Q: The target is a DUF465 domain-containing protein from Pseudomonadota, possibly one domain of a longer chain. The binder is a nanobody (VHH), numbered straight along the chain shown.
Target sequence: MQTEHLDHALEQEFAGHGQTIHNLKVSDPAFKSLLELNHQIWREIHNIENGVTAASDDYLTALRKQRLSILDDVARHISAAEQ
Starting nanobody: QVQLQESGGGLVQAGGSLTLSCAVSGLTFRNYPMGWFRQAPGKEREFVAAIFSRVDYTYYTDSVKGRFTISRDNAKNTVFLQMNSLKPEDTAVYYCAALRRINLRGIKRADGYDYWGQGTQVTVSS

A model of the two together, with the target as the first chain:
Amino acid sequence: MQTEHLDHALEQEFAGHGQTIHNLKVSDPAFKSLLELNHQIWREIHNIENGVTAASDDYLTALRKQRLSILDDVARHISAAEQ
Amino acid sequence: QVQLQESGGGLVQAGGSLTLSCAVSGLTFRNYPMGWFRQAPGKEREFVAAIFSRVDYTYYTDSVKGRFTISRDNAKNTVFLQMNSLKPEDTAVYYCAALRRINLRGIKRADGYDYWGQGTQVTVSS
Repeated sequence: MQTEHLDHALEQEFAGHGQTIHNLKVSDPAFKSLLELNHQIWREIHNIENGVTAASDDYLTALRKQRLSILDDVARHISAAEQ
Repeated sequence: QVQLQESGGGLVQAGGSLTLSCAVSGLTFRNYPMGWFRQAPGKEREFVAAIFSRVDYTYYTDSVKGRFTISRDNAKNTVFLQMNSLKPEDTAVYYCAALRRINLRGIKRADGYDYWGQGTQVTVSS
């Protein structure tokens, strides 16, 4: 399915909100962009953690902090949409 | 439409200072890592400095470390380059750029950036 670009980790972190996420992804280009950015950063972190890609500890820490900030914005979008 | 517009360039004596600004529109600015590049006549565009989105993490090319400081103001959609202790070899057109979200590993490479400003000339006289 075309929605498989949304990674499983995101769906688990926001369990029970799948319909809201789907609706926002379709209707809100800013939300769609936010999900795409989260996916790319998650993939980079995953590759570093599994040894596929070498990176400094500082770089990995920066990616993790950046992802947490993005996930906070995702949560805010979901909460606003469910009001 | 995305627009990046540099300002603050000019002519300055060696040892002097300048602050470059880059105003960004048409993007959700807070999500984009930003970079400064420069191009001297007859040379390739080279990396100067970059700053991550959302976190306080910066990169500098070796020749500007300790002299240049990159910063950003997300409320004003603006990235800055404070240039101190300027040298004649800093003479170049300076470009502001926004990093493609997909490849953060490209933060030091020009080909990692999708959006570019028109450039502002910095000339450092001896």
What does the site look like?

A: It is mostly helical, with a short loop at A54, A55 and S56. Greasy residues such as L34, L37, I41 and A62 sit among charged and polar ones such as E44, K65, Q66 and D73. In the starting design, R30 in CDR1 and R54 in CDR2 both pair with the target's D73, F52 and Y57 in CDR2 pack on its Y59 and A62, and R105 in CDR3 pairs with its E44. The structures and the outcomes discussed here are all computed, not measured, so whether any of these designs really binds is unknown.

Q: Start with V55Y in CDR2 and R101Y in CDR3. Can this mutant be regarded as beneficial for predicted engagement of the target?

A: No, it is predicted to be detrimental, and the baseline stays. V55 packs on the target's K65 and Q66, and R101 packs on its L37. With both tyrosines in place, the model no longer settles on a clear way of docking. Tyrosine is much larger than valine, so crowding at 55 is a possible reason, but the pair can't be separated.

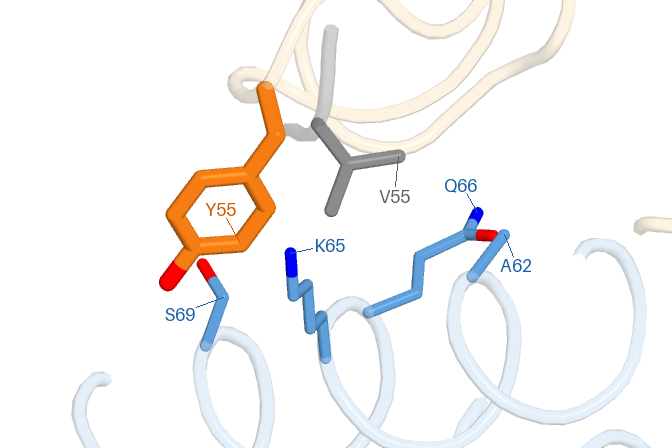
V55Y laid onto the earlier design's pose, with the old side chain gray, the new one orange and the target's A62, K65, Q66 and S69 blue. Throughout, dashed lines are the polar contacts of just the one model drawn; only those that persist from model to model count as bonds in the text.

Q: Next come P33K in CDR1 and R54L in CDR2. Would they tighten or loosen the predicted grip on the target?

A: Loosen it, by prediction; the baseline is unchanged. P33 has no steady contact with the target, but R54 is busy: it packs on the target's Q66, S69 and I70, hydrogen-bonds to S69 and forms a salt bridge with D73. The mutant has no reliable predicted pose. Leucine can't form that salt bridge or those side-chain hydrogen bonds, which probably contributes, though P33K may share the blame.

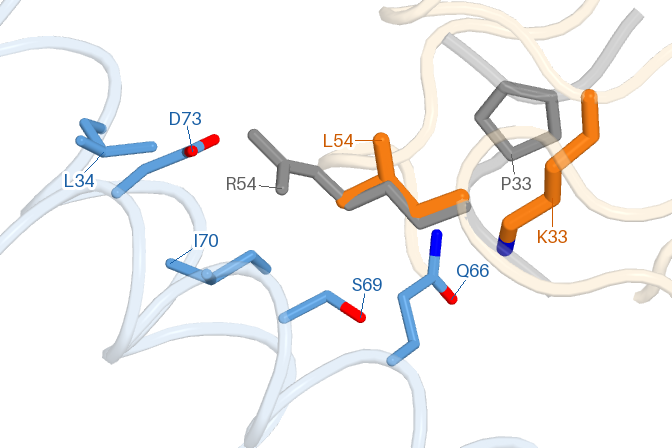
R54L and P33K near the target's L34, Q66, S69, I70 and D73.

Q: True or false: compared with the baseline, F52S and R54H, both in CDR2, change predicted binding very little?

A: False; predicted binding deteriorates, and the baseline holds. F52 packs on the target's Y59 and A62, while R54 has the S69 and D73 contacts just described. Once both are replaced, the binding mode becomes uncertain. Serine is small and polar, so it likely gives up most of phenylalanine's greasy contact, but the result belongs to the pair.

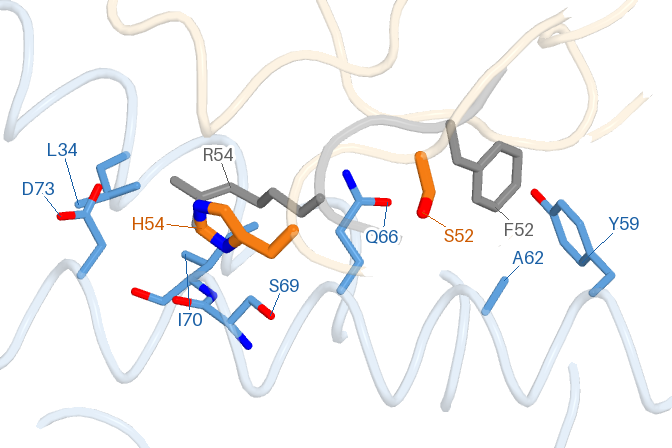
R54H and F52S near the target's L34, Y59, A62, Q66, S69, I70 and D73.

Q: How does the mutant with R54Y in CDR2 and N103S in CDR3 change predicted affinity?

A: It probably raises it, by a large margin, and this mutant becomes the baseline. Y54 gives up the salt bridge but still hydrogen-bonds to the target's D73, and it now packs on L34, L37, S69 and I70. S103 makes only slight contact with E44 and Y59, where N103 had no steady contact. Elsewhere, N31 gains hydrogen bonds to S33 and to the backbone of A30. A plausible reason is that tyrosine pairs a broad aromatic surface with a polar group, suiting a patch that is part greasy, part charged.

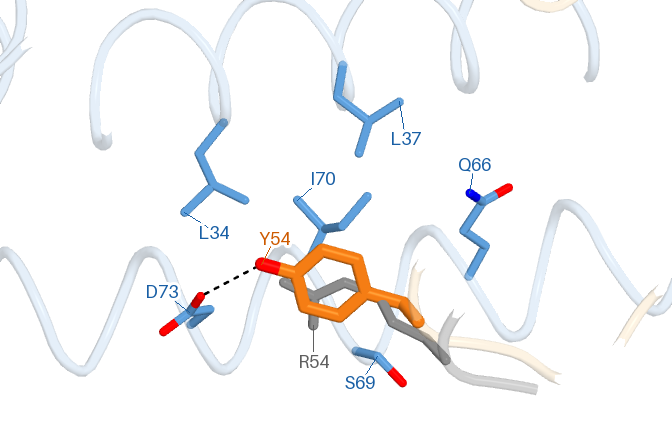
R54Y near the target's L34, L37, Q66, S69, I70 and D73.

Q: From that baseline, take R101S and S103H in CDR3. Can they be regarded as beneficial for predicted engagement?

A: No, they are predicted to be strongly detrimental, and the baseline stays. R101 sits near the target's R43, a like charge, and S101 removes that clash while lightly touching Q40. H103 loses the slight contact with E44 and Y59. R105 even regains its salt bridge with E44, but N31 stops packing on L34, P33 on L37 and I102 on I41. The lost greasy contact may outweigh the charge gains; which mutation causes it is unclear.

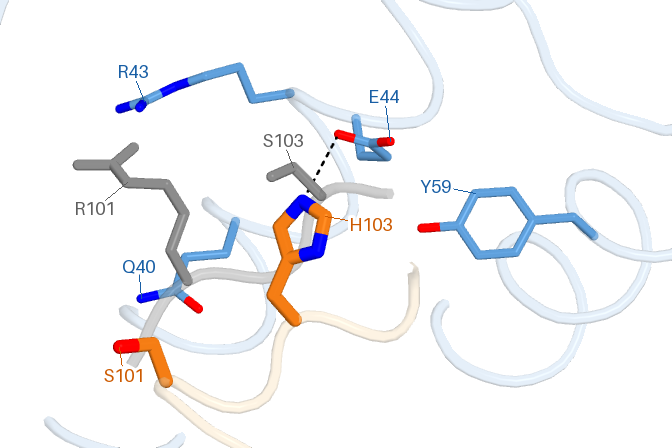
R101S and S103H near the target's Q40, R43, E44 and Y59.

Q: Would F52V and Y57W, both in CDR2, tighten or loosen the predicted grip?

A: Loosen it, and by a lot, according to the prediction; the baseline is kept. F52 now packs on the target's Y59, A62, L63 and Q66, and Y57 packs on Y59 and A62. The mutant has no dependable pose. Valine is smaller than phenylalanine and tryptophan bulkier than tyrosine, so the fit against these helices is probably disturbed, with no way to say which change matters more.

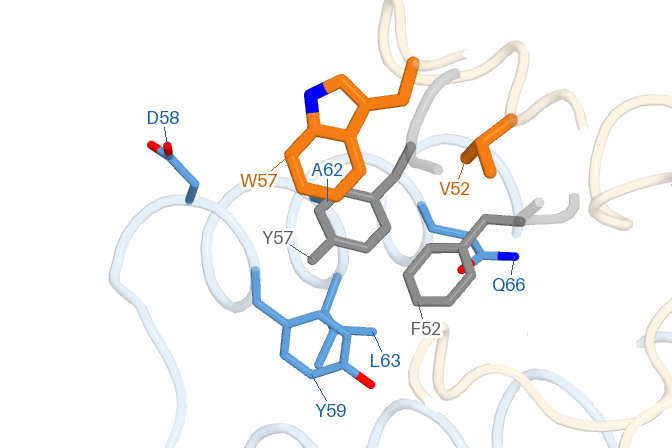
Y57W and F52V near the target's D58, Y59, A62, L63 and Q66.

Q: True or false: Y32S and P33K, neighbours in CDR1, change predicted binding very little?

A: False; predicted binding deteriorates sharply, and the baseline remains. Y32 only grazes the target's S33, while P33 packs on its L37. The model finds no convincing pose for the mutant. A charged lysine is likely a poor match for a greasy leucine, though Y32S may also contribute.

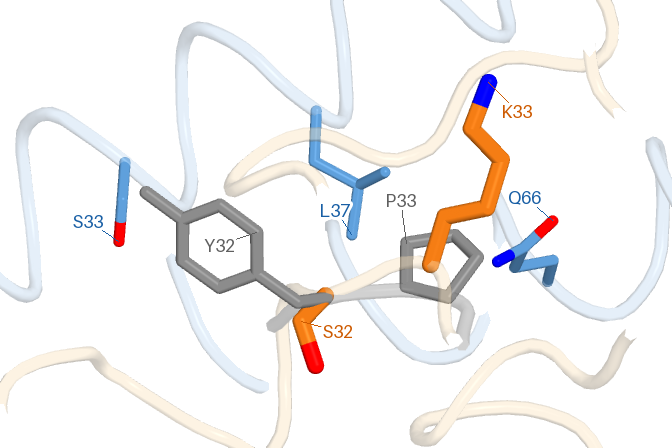
P33K and Y32S laid onto the earlier design's pose, near the target's S33, L37 and Q66.

Q: How do R30F in CDR1 and Y57L in CDR2 change predicted affinity?

A: They probably lower it, by a large margin, so the baseline stands. R30 lies near the target's R76, a like charge, and Y57 packs on Y59 and A62. Removing the charge at 30 doesn't rescue the mutant, whose docking is left unresolved. Leucine lacks tyrosine's aromatic ring and hydroxyl, which may matter at 57, but the two effects are not isolated.

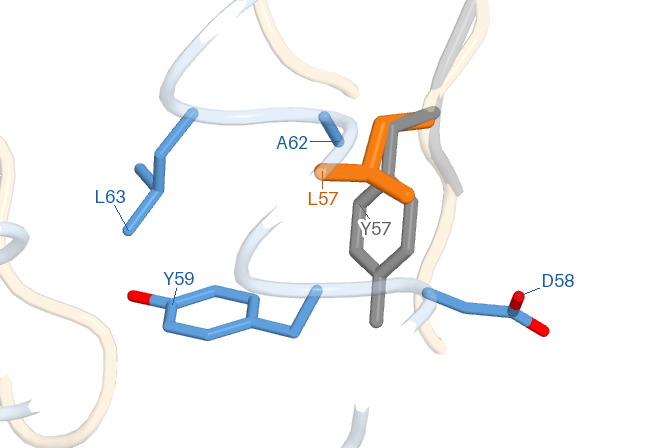
Y57L laid onto the earlier design's pose, near the target's D58, Y59, A62 and L63.

Q: Can S53F in CDR2 and I107F in CDR3 be regarded as beneficial for predicted engagement?

A: No, they are predicted to be strongly detrimental, and the baseline is retained. S53 hydrogen-bonds to the target's Q66 through both its backbone and its side chain, and I107 packs on Y59. No trustworthy pose emerges with two phenylalanines. At 53, a bulky greasy side chain can't replace the serine hydroxyl's hydrogen bond, a likely but unproven part of the loss.

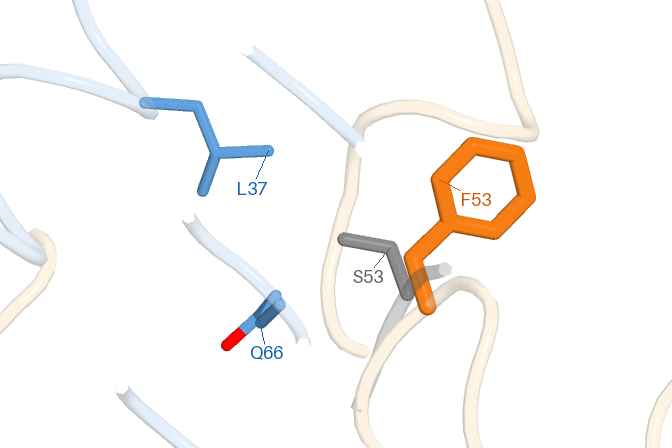
S53F laid onto the earlier design's pose, near the target's L37 and Q66.

Q: Would N31S in CDR1 and S53L in CDR2 tighten or loosen the predicted grip?

A: Loosen it, again heavily by prediction, with no change of baseline. N31 packs on the target's L34 and hydrogen-bonds to S33 and to the backbone of A30; S53 bonds to Q66. The mutant's pose can't be relied on. Serine is shorter than asparagine and leucine can't hydrogen-bond through its side chain, so both sites plausibly lose something.

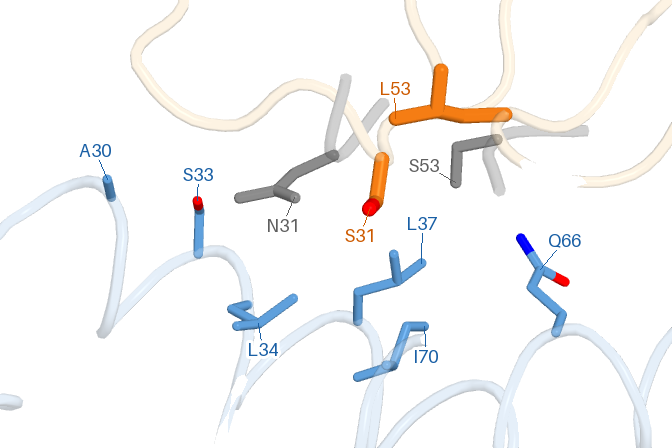
N31S and S53L laid onto the earlier design's pose, near the target's A30, S33, L34, L37, Q66 and I70.

Q: True or false: N31Y in CDR1 and L104Y in CDR3 change predicted binding very little?

A: False; predicted binding improves, and this mutant is the new baseline. Y31 keeps the hydrogen bond to the backbone of the target's A30 and packs on A30, S33, L34 and L37. Y104 keeps its backbone hydrogen bonds to E44 and Y59, and its side chain packs on A55, S56 and Y59. The larger aromatic surfaces probably help, though the gain can't be divided between them.

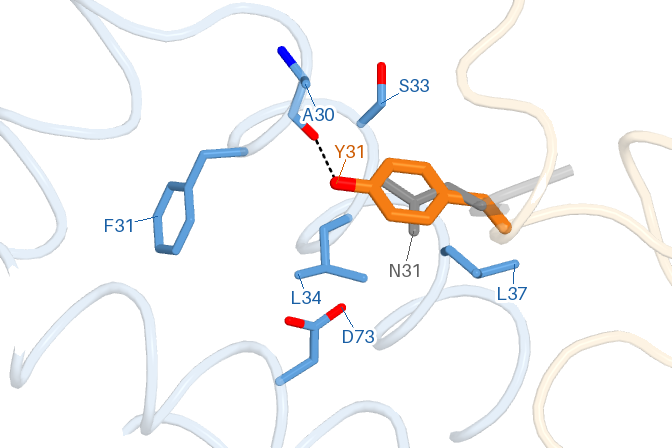
N31Y near the target's A30, F31, S33, L34, L37 and D73.

Q: How do P33T in CDR1 and I107L in CDR3 change predicted affinity?

A: They probably raise it, and the mutant carries forward as the baseline. Neither old residue has a steady contact in this baseline. T33 now lightly touches the target's Q66, and L107 its Y59. Y54 regains packing on L34 and L37, while R100 and I102 lose backbone hydrogen bonds to Q40. The direct contacts are too slight to explain the gain fully.

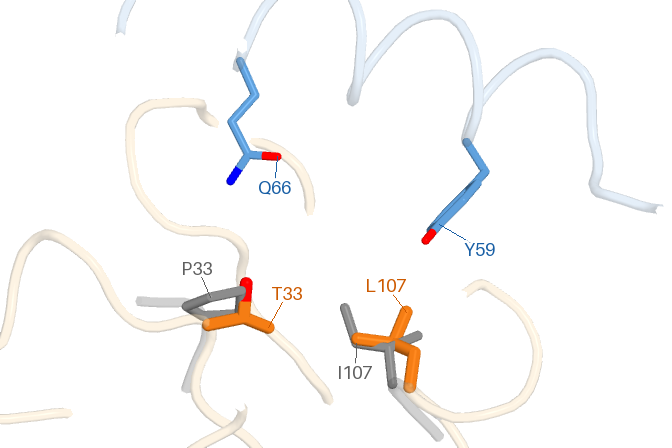
I107L and P33T near the target's Y59 and Q66.

Q: Can Y54K in CDR2 and S103M in CDR3 be regarded as beneficial for predicted engagement?

A: No, they are predicted to be strongly detrimental; the baseline stays. Y54 packs on the target's L34, L37, S69, I70 and D73 and hydrogen-bonds to D73, while S103 makes slight contact with E44 and Y59. The mutant lacks a well-defined pose. Lysine could offer D73 a positive charge, but it has no aromatic surface, which may be the greater loss. S103M remains a possible contributor.

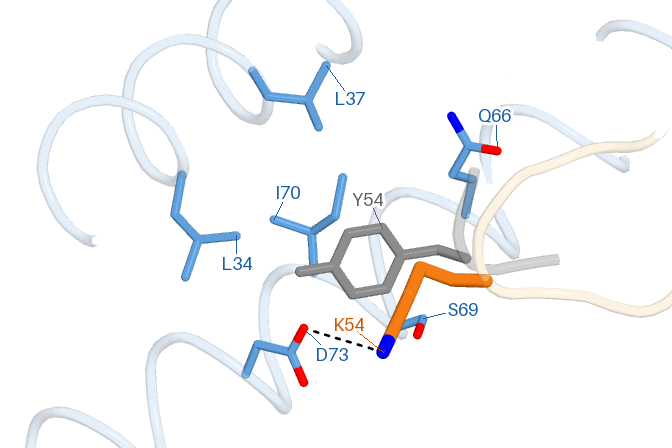
Y54K near the target's L34, L37, Q66, S69, I70 and D73.

Q: Would R100A and I102N, both in CDR3, tighten or loosen the predicted grip?

A: Neither, likely; the prediction is about level, and the baseline is not replaced. R100 loses its salt bridge with the target's E36, and A100 only brushes L37 and Q40. N102 still packs on I41 and L63 and adds a hydrogen bond to Q66. That gain may offset the lost salt bridge.

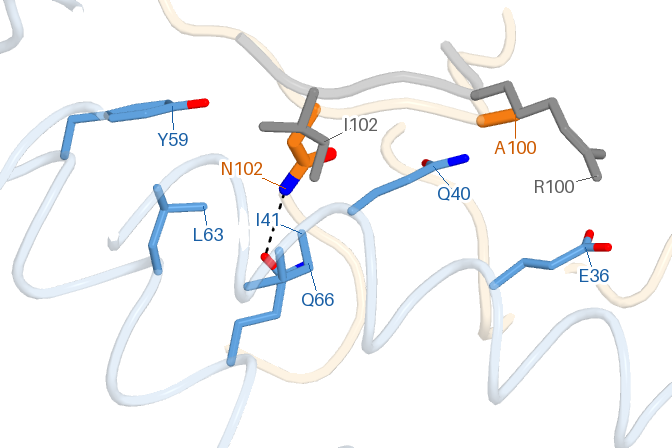
I102N and R100A near the target's E36, Q40, I41, Y59, L63 and Q66.

Q: True or false: R30M in CDR1 and Y54R in CDR2 change predicted binding very little?

A: False; predicted binding deteriorates, and the baseline holds. R54 recovers the salt bridge with the target's D73 and a hydrogen bond to S69, but no longer packs on L34 and L37. M30 loses R30's slight contact with D73 and H77. The lost aromatic packing probably counts for more than the regained charge pair, with R30M a possible contributor.

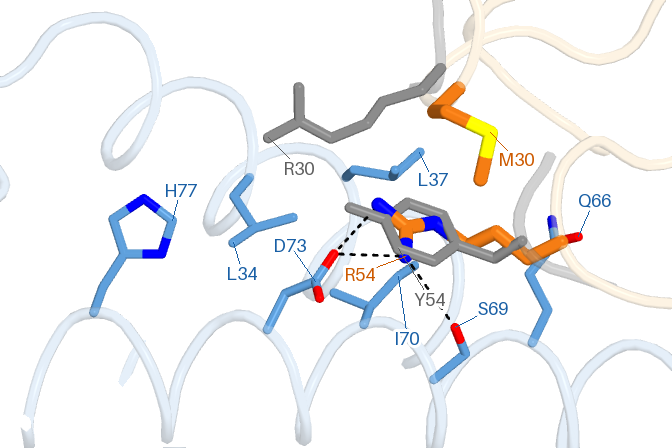
Y54R and R30M near the target's L34, L37, Q66, S69, I70, D73 and H77.

Q: How do F52L and S53R, neighbours in CDR2, change predicted affinity?

A: They probably raise it, and this mutant becomes the baseline. L52 keeps packing on the target's Y59 but loses A62 and L63. R53 gives up the hydrogen bonds to Q66 and packs on L37 instead. Nearby, Y57 gains a hydrogen bond to K65, and the binder's Y59 gains one to D58, while Y54 loses L34 and L37. With contacts both won and lost, the reason for the gain stays open.

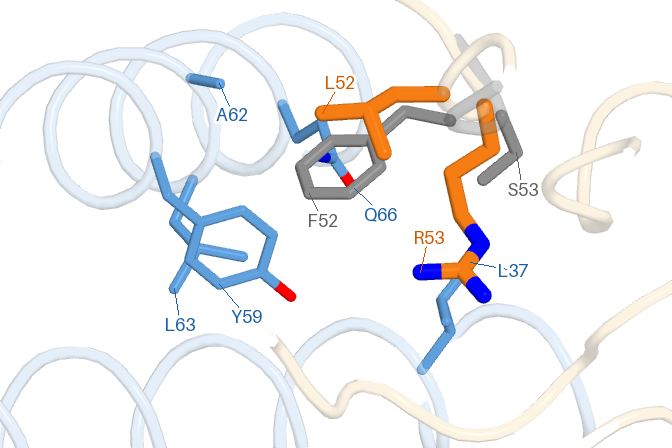
F52L and S53R near the target's L37, Y59, A62, L63 and Q66.

Q: Can Y59F in CDR2 and I102P in CDR3 be regarded as beneficial for predicted engagement?

A: No, they are predicted to be strongly detrimental, so the baseline stays. I102 packs on the target's L37, Q40, I41 and E44; P102 keeps only a backbone hydrogen bond to Q40. F59 lacks the hydroxyl that let the binder's Y59 bond to D58, though it packs on the target's Y59. Proline's smaller side chain likely gives up useful greasy contact, but Y59F may add to the damage.

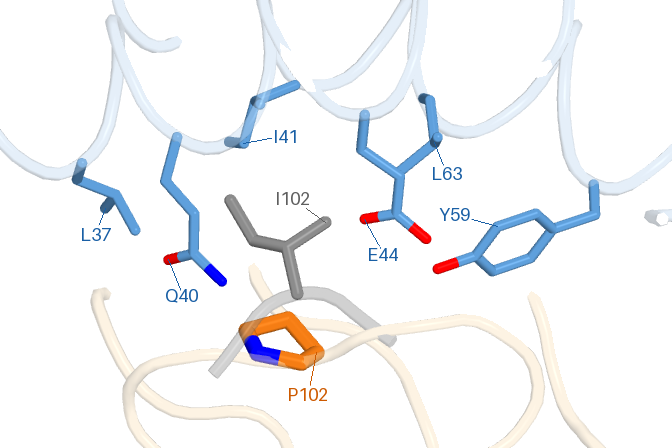
I102P near the target's L37, Q40, I41, E44, Y59 and L63.

Q: Which design is the overall best?

A: It is the baseline that includes F52L and S53R, together with the earlier N31Y, P33T, R54Y, N103S, L104Y and I107L. It is predicted to be far better than the start, with a confident modelled interface.
Final nanobody: QVQLQESGGGLVQAGGSLTLSCAVSGLTFRYYTMGWFRQAPGKEREFVAAILRYVDYTYYTDSVKGRFTISRDNAKNTVFLQMNSLKPEDTAVYYCAALRRISYRGLKRADGYDYWGQGTQVTVSS

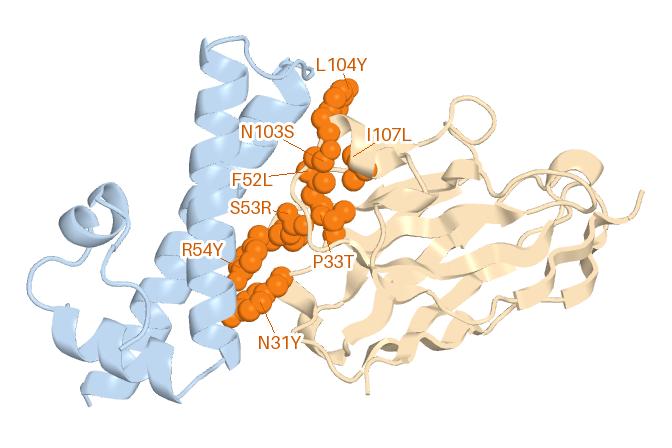
The whole final complex, with the target pale blue, the binder pale orange and the side chains that differ from the start shown as orange spheres.

Q: What does this target want from a binder?

A: The predictions favor tyrosine at 54, where it packs on S69 and I70 and hydrogen-bonds to D73; leucine, histidine, lysine and arginine all sit in weaker mutants. They also favor tyrosine at 31, against A30, S33, L34 and L37, where serine fares badly. Tyrosine at 57 is worth keeping, since the mutants with tryptophan or leucine both fall far behind. At 52, a sizeable greasy side chain looks best: phenylalanine and leucine appear in good designs, serine and valine in poor ones. Position 53 tolerates serine or arginine, while phenylalanine and leucine are best avoided. In CDR3, tyrosine at 104 suits the A55, S56 and Y59 patch, and 102 should keep a side chain that reaches the helices, as isoleucine and asparagine do and proline does not. Lysine at 33 is a poor bet, and R30, which pairs with D73 in the final model, is safer left alone. Nearly all of this rests on paired mutations, so each position's share remains an inference.